# A nanobody against a multidrug resistance operon repressor

We begin with a leucine. It sits on a helix of our target, the multidrug resistance operon repressor from Marinomonas spartinae, with nonpolar neighbours close by and charged residues around them. Our starting nanobody lays its long CDR3 loop over this patch.

Target: MEDQALALRSLFIGSIDSLKIAMKKAMMEQNISGSPLLFFVLDHIQNIPNCTALDISQKMHRDKGQVTRVIKELIDKGLVTKQINQRDRRSNFIFLTEEGKAYHRILKHADNDAITLMKTNISSEELDTFLRVGQRMLQNIQSHIKEP

Starting nanobody: DVQLVESGGGLVQPGGSLRLSCAASGRPISDYLVGWFRQAPGKAREFVVAISGSGRIEDAVSLEGRFTISRDNAKNTVYLQINSLRPEDTAVYYCASDYSLFFDADDLAKFADYWGQGTLVTVSS

The two are predicted to dock like this:
Amino acid sequence: MEDQALALRSLFIGSIDSLKIAMKKAMMEQNISGSPLLFFVLDHIQNIPNCTALDISQKMHRDKGQVTRVIKELIDKGLVTKQINQRDRRSNFIFLTEEGKAYHRILKHADNDAITLMKTNISSEELDTFLRVGQRMLQNIQSHIKEP
Amino acid sequence: DVQLVESGGGLVQPGGSLRLSCAASGRPISDYLVGWFRQAPGKAREFVVAISGSGRIEDAVSLEGRFTISRDNAKNTVYLQINSLRPEDTAVYYCASDYSLFFDADDLAKFADYWGQGTLVTVSS
Repeated sequence: MEDQALALRSLFIGSIDSLKIAMKKAMMEQNISGSPLLFFVLDHIQNIPNCTALDISQKMHRDKGQVTRVIKELIDKGLVTKQINQRDRRSNFIFLTEEGKAYHRILKHADNDAITLMKTNISSEELDTFLRVGQRMLQNIQSHIKEP
Repeated sequence: DVQLVESGGGLVQPGGSLRLSCAASGRPISDYLVGWFRQAPGKAREFVVAISGSGRIEDAVSLEGRFTISRDNAKNTVYLQINSLRPEDTAVYYCASDYSLFFDADDLAKFADYWGQGTLVTVSS
């Protein structure tokens, strides 16, 4: 029981860190500046229609202020732009620029390479089982905290 | 949320050693990225060393391995061991931390919300 709990904690922390390290190495090999954190924010902007900082904050379970600082960095890099939300002027829609889309595509490839490495010699059946169990574990915790 | 308190600073002789502590309260920081930064008078704050939740260490190349970081999760504390102290190491030393999704020192420097108040290290010349 105690050994299993330690193993689960180590697995989750270690897996996330290892993926970030692999992704960072792939970025460096292609002379791309940035971090996995910047990529994760860009990926949400790409995939959420009419994305706001609040949307990203909720998806990443992060304080909106922290997300806003990352978005400012992305704007300063010319990767992201804001458009005024005509319905609610207290929020802005966030979009990738053309440069941001190109940057995201390269980082997405690096992310996919890291995931592919992680899946080496793992069958689709094993992976499906892992994902099913993992989703149940995540649901159990999220139900207890009633929303981040 | 998380409060960080540095301690262990003081006056030391060149060539000496010192161990700083960064004690966290409010939440466990066992899965957080924790980093040490320093700021000499009149200079910008600079990165020293960081440790991730999994134990991955990132250090500033210019410091030649004289700075060693470790973590004691039972005490919710991160330590900075400083060896072979030089007068140029004189600075206020800060620890900073944020959630495990932060990757490296640049993320901490730019985006971290949790900073200690600092502890002064003075190396006599």

Every structure and binding effect here is computed, not measured. Each step mutates the binder, starting from the best design so far, and numbering runs sequentially along each chain rather than by an antibody scheme.

## CDR3 and CDR2, from the target's Leu37 to Asp17

The first step changes aspartate 107 to glycine and phenylalanine 111 to tryptophan. Predicted affinity falls sharply. In CDR3, Asp107 hydrogen-bonds to the target's Ser35 and rests on Leu37, while Phe111 nestles among Leu37, Leu38, Arg69, Val70 and Glu73. Glycine has no side chain, and tryptophan may be too bulky, but the variant yields no reliable structure to check.

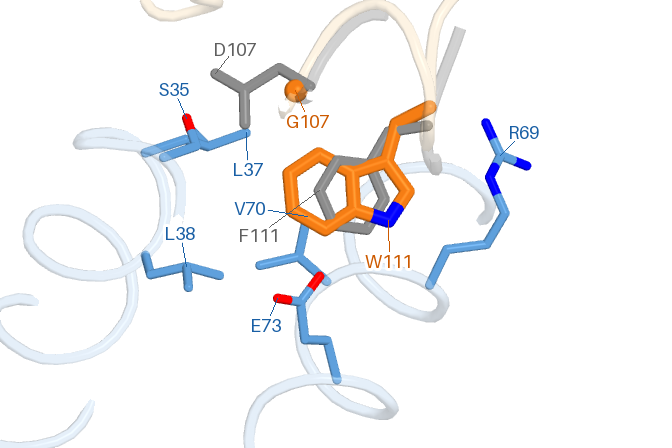
Phenylalanine 111 to tryptophan and aspartate 107 to glycine near target Ser35, Leu37 and Val70, with old side chains gray, new ones orange and target residues blue. Only one of the repeated predictions is pictured each time, with dashes for its possible hydrogen bonds; some don't hold up in repeat predictions, and the text doesn't count them.

Next come serine 54 to aspartate, tyrosine 99 to leucine and aspartate 107 to alanine. The set is expected to hurt badly. In CDR2, Ser54 hydrogen-bonds to the target's Asp17, which would probably repel another carboxylate. The Tyr99 ring against target Arg62 and the Asp107 carboxylate also go, and the binder's placement becomes uncertain.

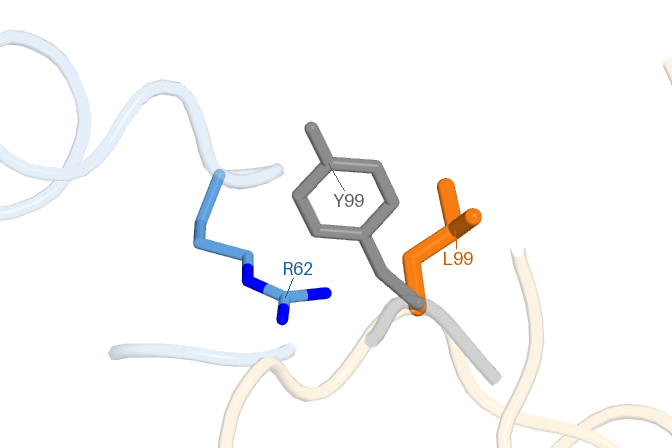
Tyrosine 99 to leucine beside target Arg62, overlaid on the earlier pose.

With serine 52 to lysine and aspartate 98 to alanine, predicted affinity falls steeply. Ser52 hydrogen-bonds to target Asp17, while Asp98 bonds to Gln66 and forms a salt bridge with Arg62. Alanine can do neither, and lysine may be too long despite its suitable charge. No dependable complex emerges.

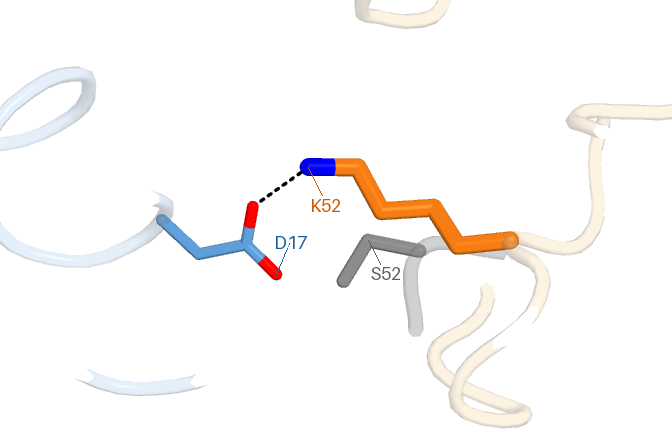
Serine 52 to lysine beside target Asp17.

Changing phenylalanine 102 to isoleucine and aspartate 113 to leucine is expected to hurt. Phe102 leans on target Leu37 and has a backbone hydrogen bond to Lys20. Asp113 engages target Gln66 and Arg69, though near the like-charged Asp63. Lost aromatic packing or lost polar bonds could be responsible; the new contacts are unresolved.

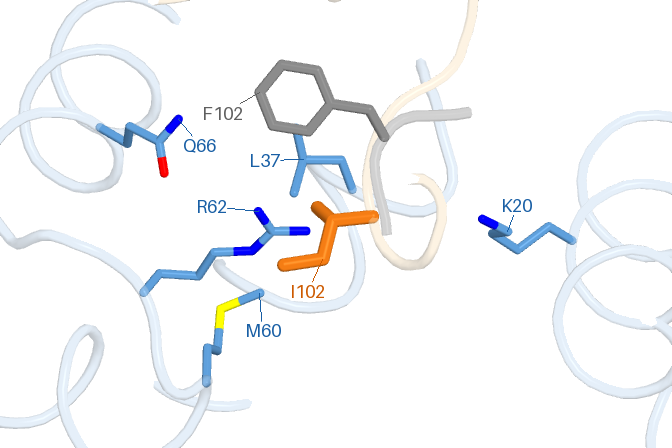
Phenylalanine 102 to isoleucine near target Lys20 and Leu37, overlaid on the earlier pose.

Now take serine 54 to aspartate with leucine 101 to threonine. Predicted affinity falls a long way. Leu101 only grazes the target's Lys20 and Met60, so repulsion from Asp17 is again a suspect, although the variant cannot be placed reliably.

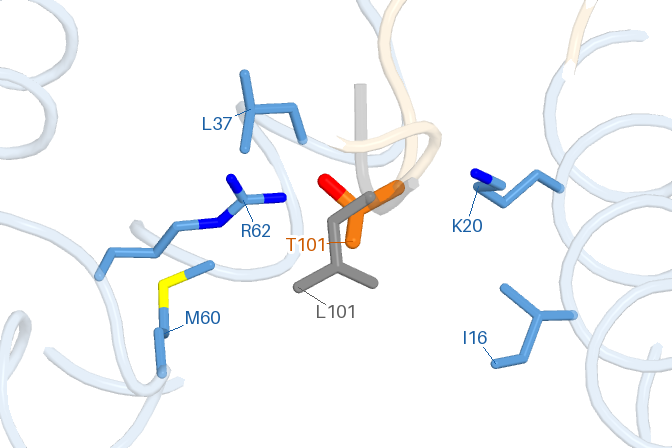
Leucine 101 to threonine near target Lys20 and Met60, overlaid on the earlier pose.

Glycine 53 to valine, tyrosine 99 to aspartate and aspartate 107 to methionine are together expected to hurt greatly. Gly53 brushes target Ile13, and with no trustworthy structure we cannot tell whether valine fits. Removing the ring against target Arg62 and the carboxylate facing Ser35 may both cost something.

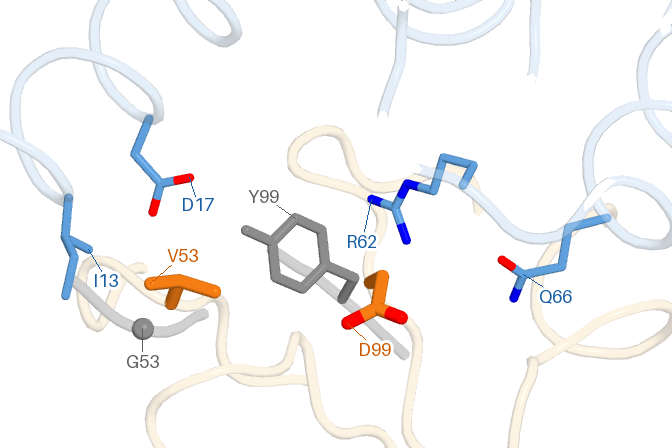
Tyrosine 99 to aspartate and glycine 53 to valine near target Arg62 and Ile13, overlaid on the earlier pose.

With glycine 53 to tryptophan, arginine 56 to tyrosine and aspartate 107 to isoleucine, predicted affinity falls sharply. Arg56 lies against target Ile21, and new rings might crowd this part of CDR2, while isoleucine cannot replace the bond to Ser35. The geometry is uncertain, and the starting nanobody remains the best design so far.

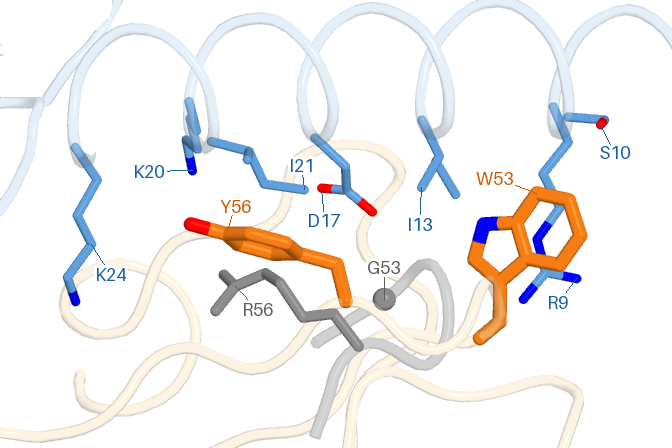
Arginine 56 to tyrosine and glycine 53 to tryptophan near target Ile13, Asp17 and Ile21.

## Between the target's Ile16 and Arg62

The next step brings serine 52 to valine, tyrosine 99 to proline and phenylalanine 102 to tryptophan. Predicted affinity rises, and all three carry forward. Where Phe102 meets target Leu37, Trp102 reaches Ile16, Lys20 and Pro36, a surface that plausibly suits its broader ring. Pro99 keeps the contact with target Arg62 and may stiffen the loop. Val52 gives up the bond to target Asp17, and the binder's Phe103 stops packing against Lys20, Ile21 and Lys24. We can credit only the combination.

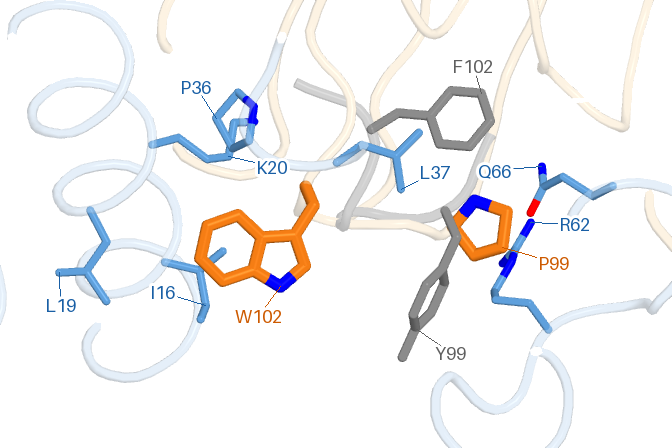
Phenylalanine 102 to tryptophan and tyrosine 99 to proline near target Ile16, Pro36 and Arg62.

Glycine 53 to proline, serine 100 to asparagine and aspartate 113 to arginine are expected to help, and they stay. Pro53 settles against target Ile13 and Asn100 against Arg62, where their predecessors hardly make contact. That packing may offset the lost salt bridges, including those from Asp113 to target Arg62 and Arg69. Arg113 merely brushes Gln66.

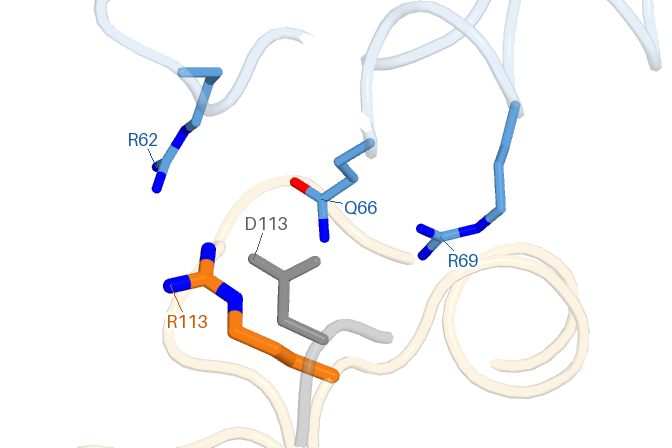
Aspartate 113 to arginine near target Arg62, Gln66 and Arg69.

## The middle of CDR3 and the target's Lys20 and Lys24

Consider phenylalanine 103 to glutamine with aspartate 104 to serine. Predicted affinity falls steeply. Phe103 now rests on target Leu37 and Gln66, and Asp104 pairs with Lys24. The variant has no clear placement, but trading a nonpolar ring and a charge for neutral polar groups probably weakens both interactions.

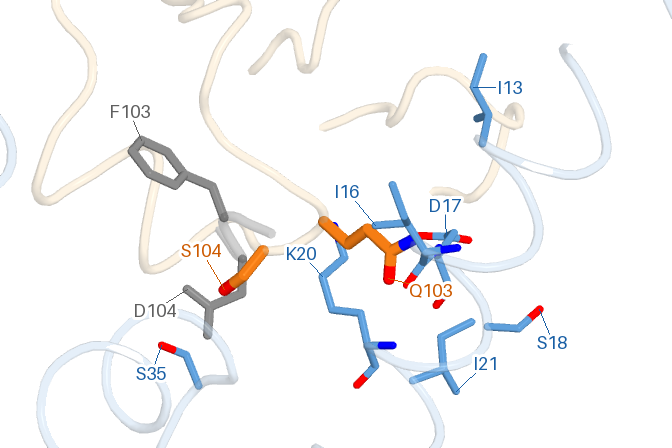
Phenylalanine 103 to glutamine and aspartate 104 to serine, overlaid on the earlier pose, with target Lys20 and Ser35.

Leucine 101 to valine with aspartate 107 to leucine is expected to hurt severely. Leu101 now contacts target Ile16, which valine may not reach, and a leucine side chain cannot hydrogen-bond to Ser35. There is no reliable structure to separate these effects.

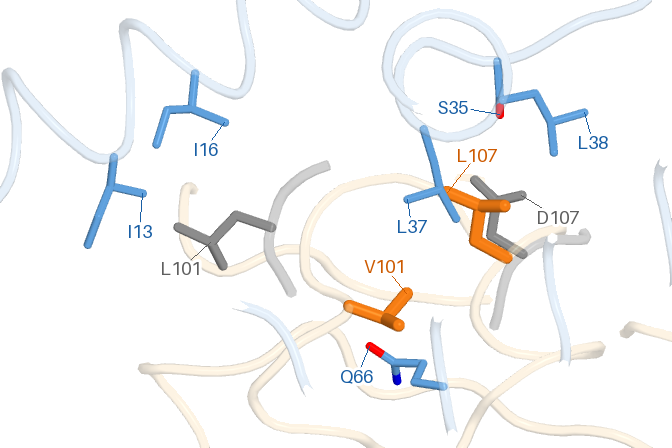
Leucine 101 to valine and aspartate 107 to leucine near target Ile16 and Ser35, overlaid on the earlier pose.

With phenylalanine 103 to threonine and aspartate 104 to serine, predicted affinity falls. Thr103 keeps the backbone bond to target Lys20 and adds a hydrogen bond to Arg62, but loses the packing against Leu37 and Gln66. The binder's Asp106 takes over the salt bridge to target Lys24. These polar gains apparently fail to repay the losses.

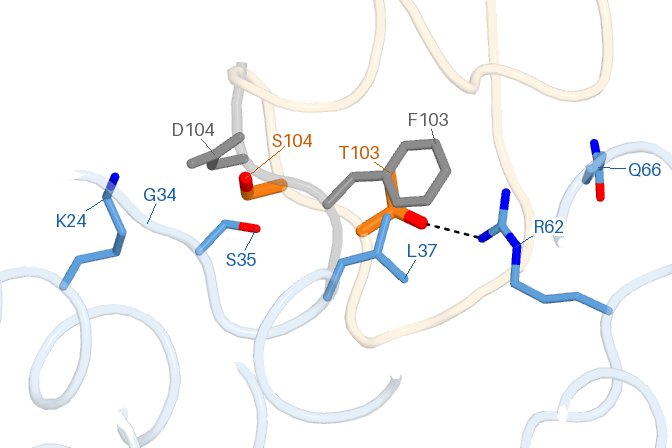
Phenylalanine 103 to threonine and aspartate 104 to serine near target Lys24, Leu37 and Arg62.

Next are leucine 33 to tyrosine and phenylalanine 103 to methionine. Predicted affinity rises, giving a new best design so far. Met103 preserves the contacts with target Lys20, Leu37 and Gln66, while Tyr33, in CDR1, just reaches Lys20. Trp102 gains a backbone-to-backbone hydrogen bond with target Leu37, and Asp104 settles against Ser35. Perhaps flexible methionine lets the loop seat better, though tyrosine may contribute.

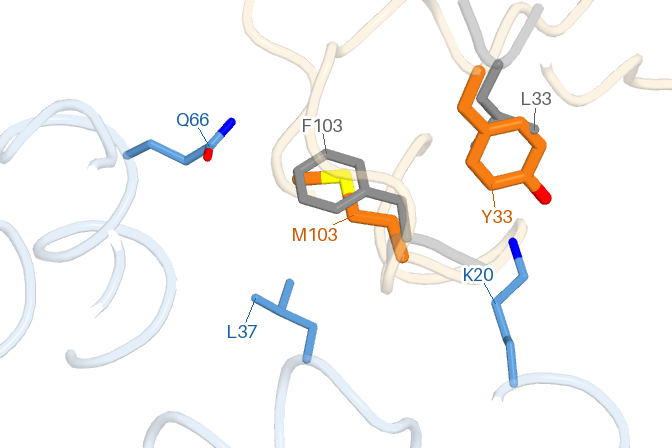
Phenylalanine 103 to methionine and leucine 33 to tyrosine near target Lys20, Leu37 and Gln66.

Changing tryptophan 102 to isoleucine and methionine 103 to asparagine is expected to hurt badly. Trp102 by now lies among the target's Ile16, Leu19, Pro36 and Phe40, whereas isoleucine only skims the surface. Asn103 shifts to target Lys20 and Pro36, and the binder's Glu58 loses its salt bridge to Lys20. Vacating that nonpolar pocket is a likely cost.

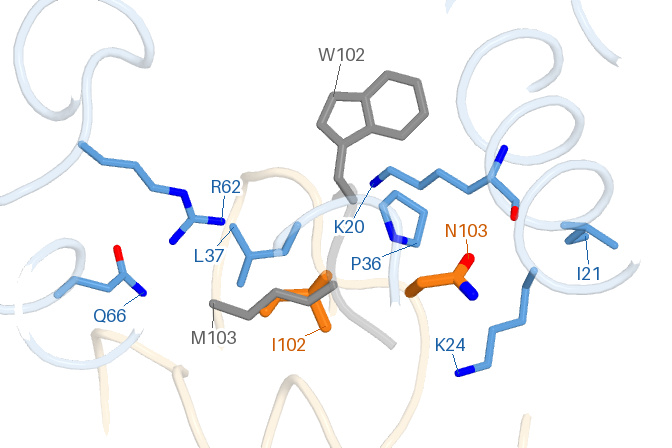
Tryptophan 102 to isoleucine and methionine 103 to asparagine near target Lys20, Pro36 and Leu37.

## The flanks, at the target's Asp17 and Gln66

With arginine 56 to aspartate and aspartate 98 to arginine, predicted affinity falls sharply. Arg56 now forms a salt bridge with target Asp17, and Asp98 bonds to Gln66. The reversals could set acid against Asp17 and base near Arg62, though the resulting geometry is unclear.

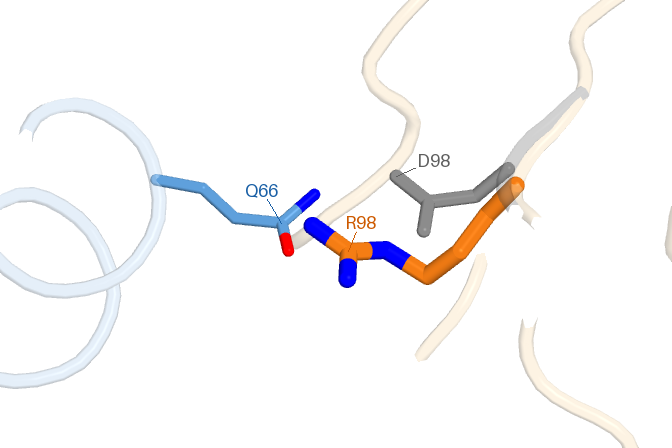
Aspartate 98 to arginine beside target Gln66, overlaid on the earlier pose.

Proline 53 to isoleucine, serine 54 to asparagine and arginine 56 to tyrosine are expected to hurt greatly. Ile53, like proline at this stage, only grazes target Ile13, and Asn54 still bonds to Asp17. Tyr56 keeps the contact with target Ile21 but cannot form the salt bridge to Asp17, and binder Glu58 loses its bridge to Lys20. Those missing charge pairs may explain the result.

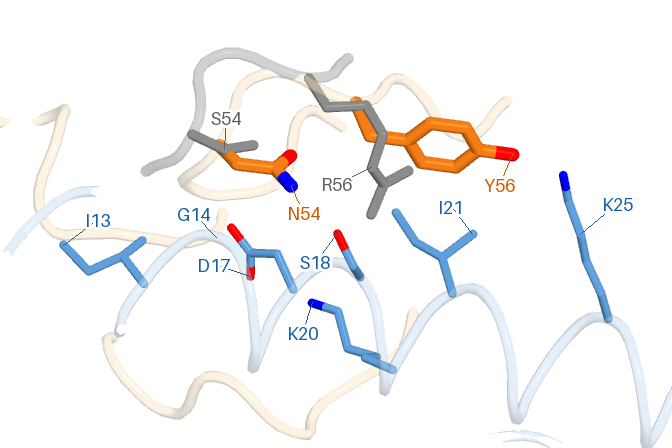
Serine 54 to asparagine and arginine 56 to tyrosine near target Asp17, Lys20 and Ile21.

Now take alanine 109 to glycine and arginine 113 to glycine. Predicted affinity rises, and both are kept. Position 109 has no stable contact before or after, and position 113 touches the target only lightly, so contacts do not explain the gain. Added loop freedom, or less positive charge near target Arg69, might.

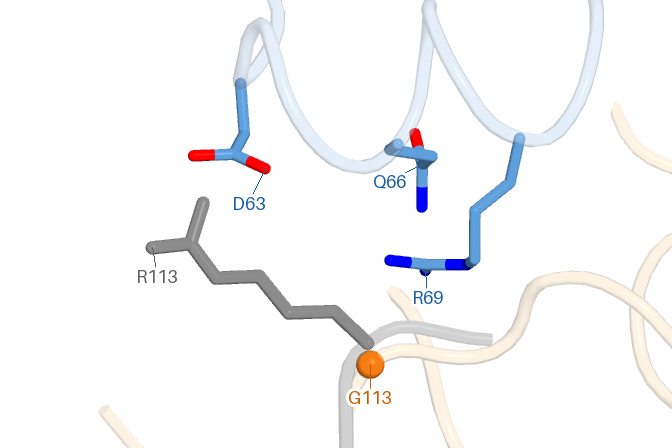
Arginine 113 to glycine near target Asp63, Gln66 and Arg69.

## The whole interface

That step gives the best design overall, with predicted affinity far above the start. It carries Tyr33, Val52, Pro53, Pro99, Asn100, Trp102, Met103, Gly109 and Gly113.

Final nanobody: DVQLVESGGGLVQPGGSLRLSCAASGRPISDYYVGWFRQAPGKAREFVVAIVPSGRIEDAVSLEGRFTISRDNAKNTVYLQINSLRPEDTAVYYCASDPNLWMDADDLGKFAGYWGQGTLVTVSS

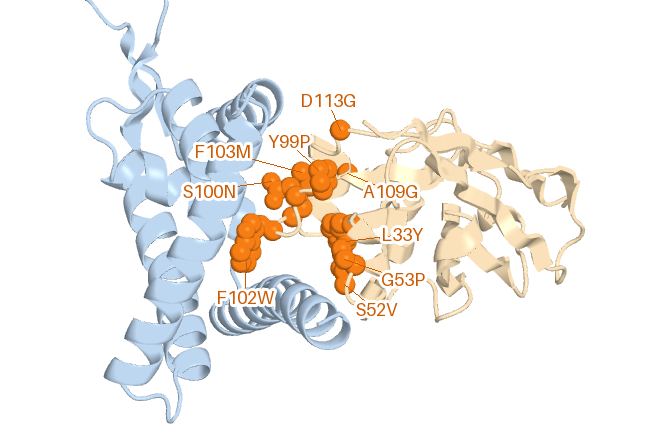
The final complex, with the target pale blue, the binder pale orange and side chains that differ from the start as orange spheres.

So what does this target want? The mutations always come in groups, so lessons about single positions are inferences. The predictions favor a nonpolar centre in CDR3: tryptophan at 102 for the target's pocket of Ile16, Leu19, Pro36, Leu37 and Phe40, methionine or phenylalanine at 103 against Leu37, and phenylalanine at 111 between Leu37 and Val70.

Around that centre they favor matched polar partners. The binder's Ser54 and Arg56 meet target Asp17, its Glu58 and Asp104 meet Lys20 and Lys24, and its Lys110 meets Glu73. Aspartates at binder positions 98 and 107 hydrogen-bond to target Gln66 and Ser35, while position 113 can do without a side chain.

The predictions disfavor combinations that put an acid opposite target Asp17, shrink binder residue 102, make 103 polar or replace Asp107. They favor covering the nonpolar patch while keeping its charged rim paired.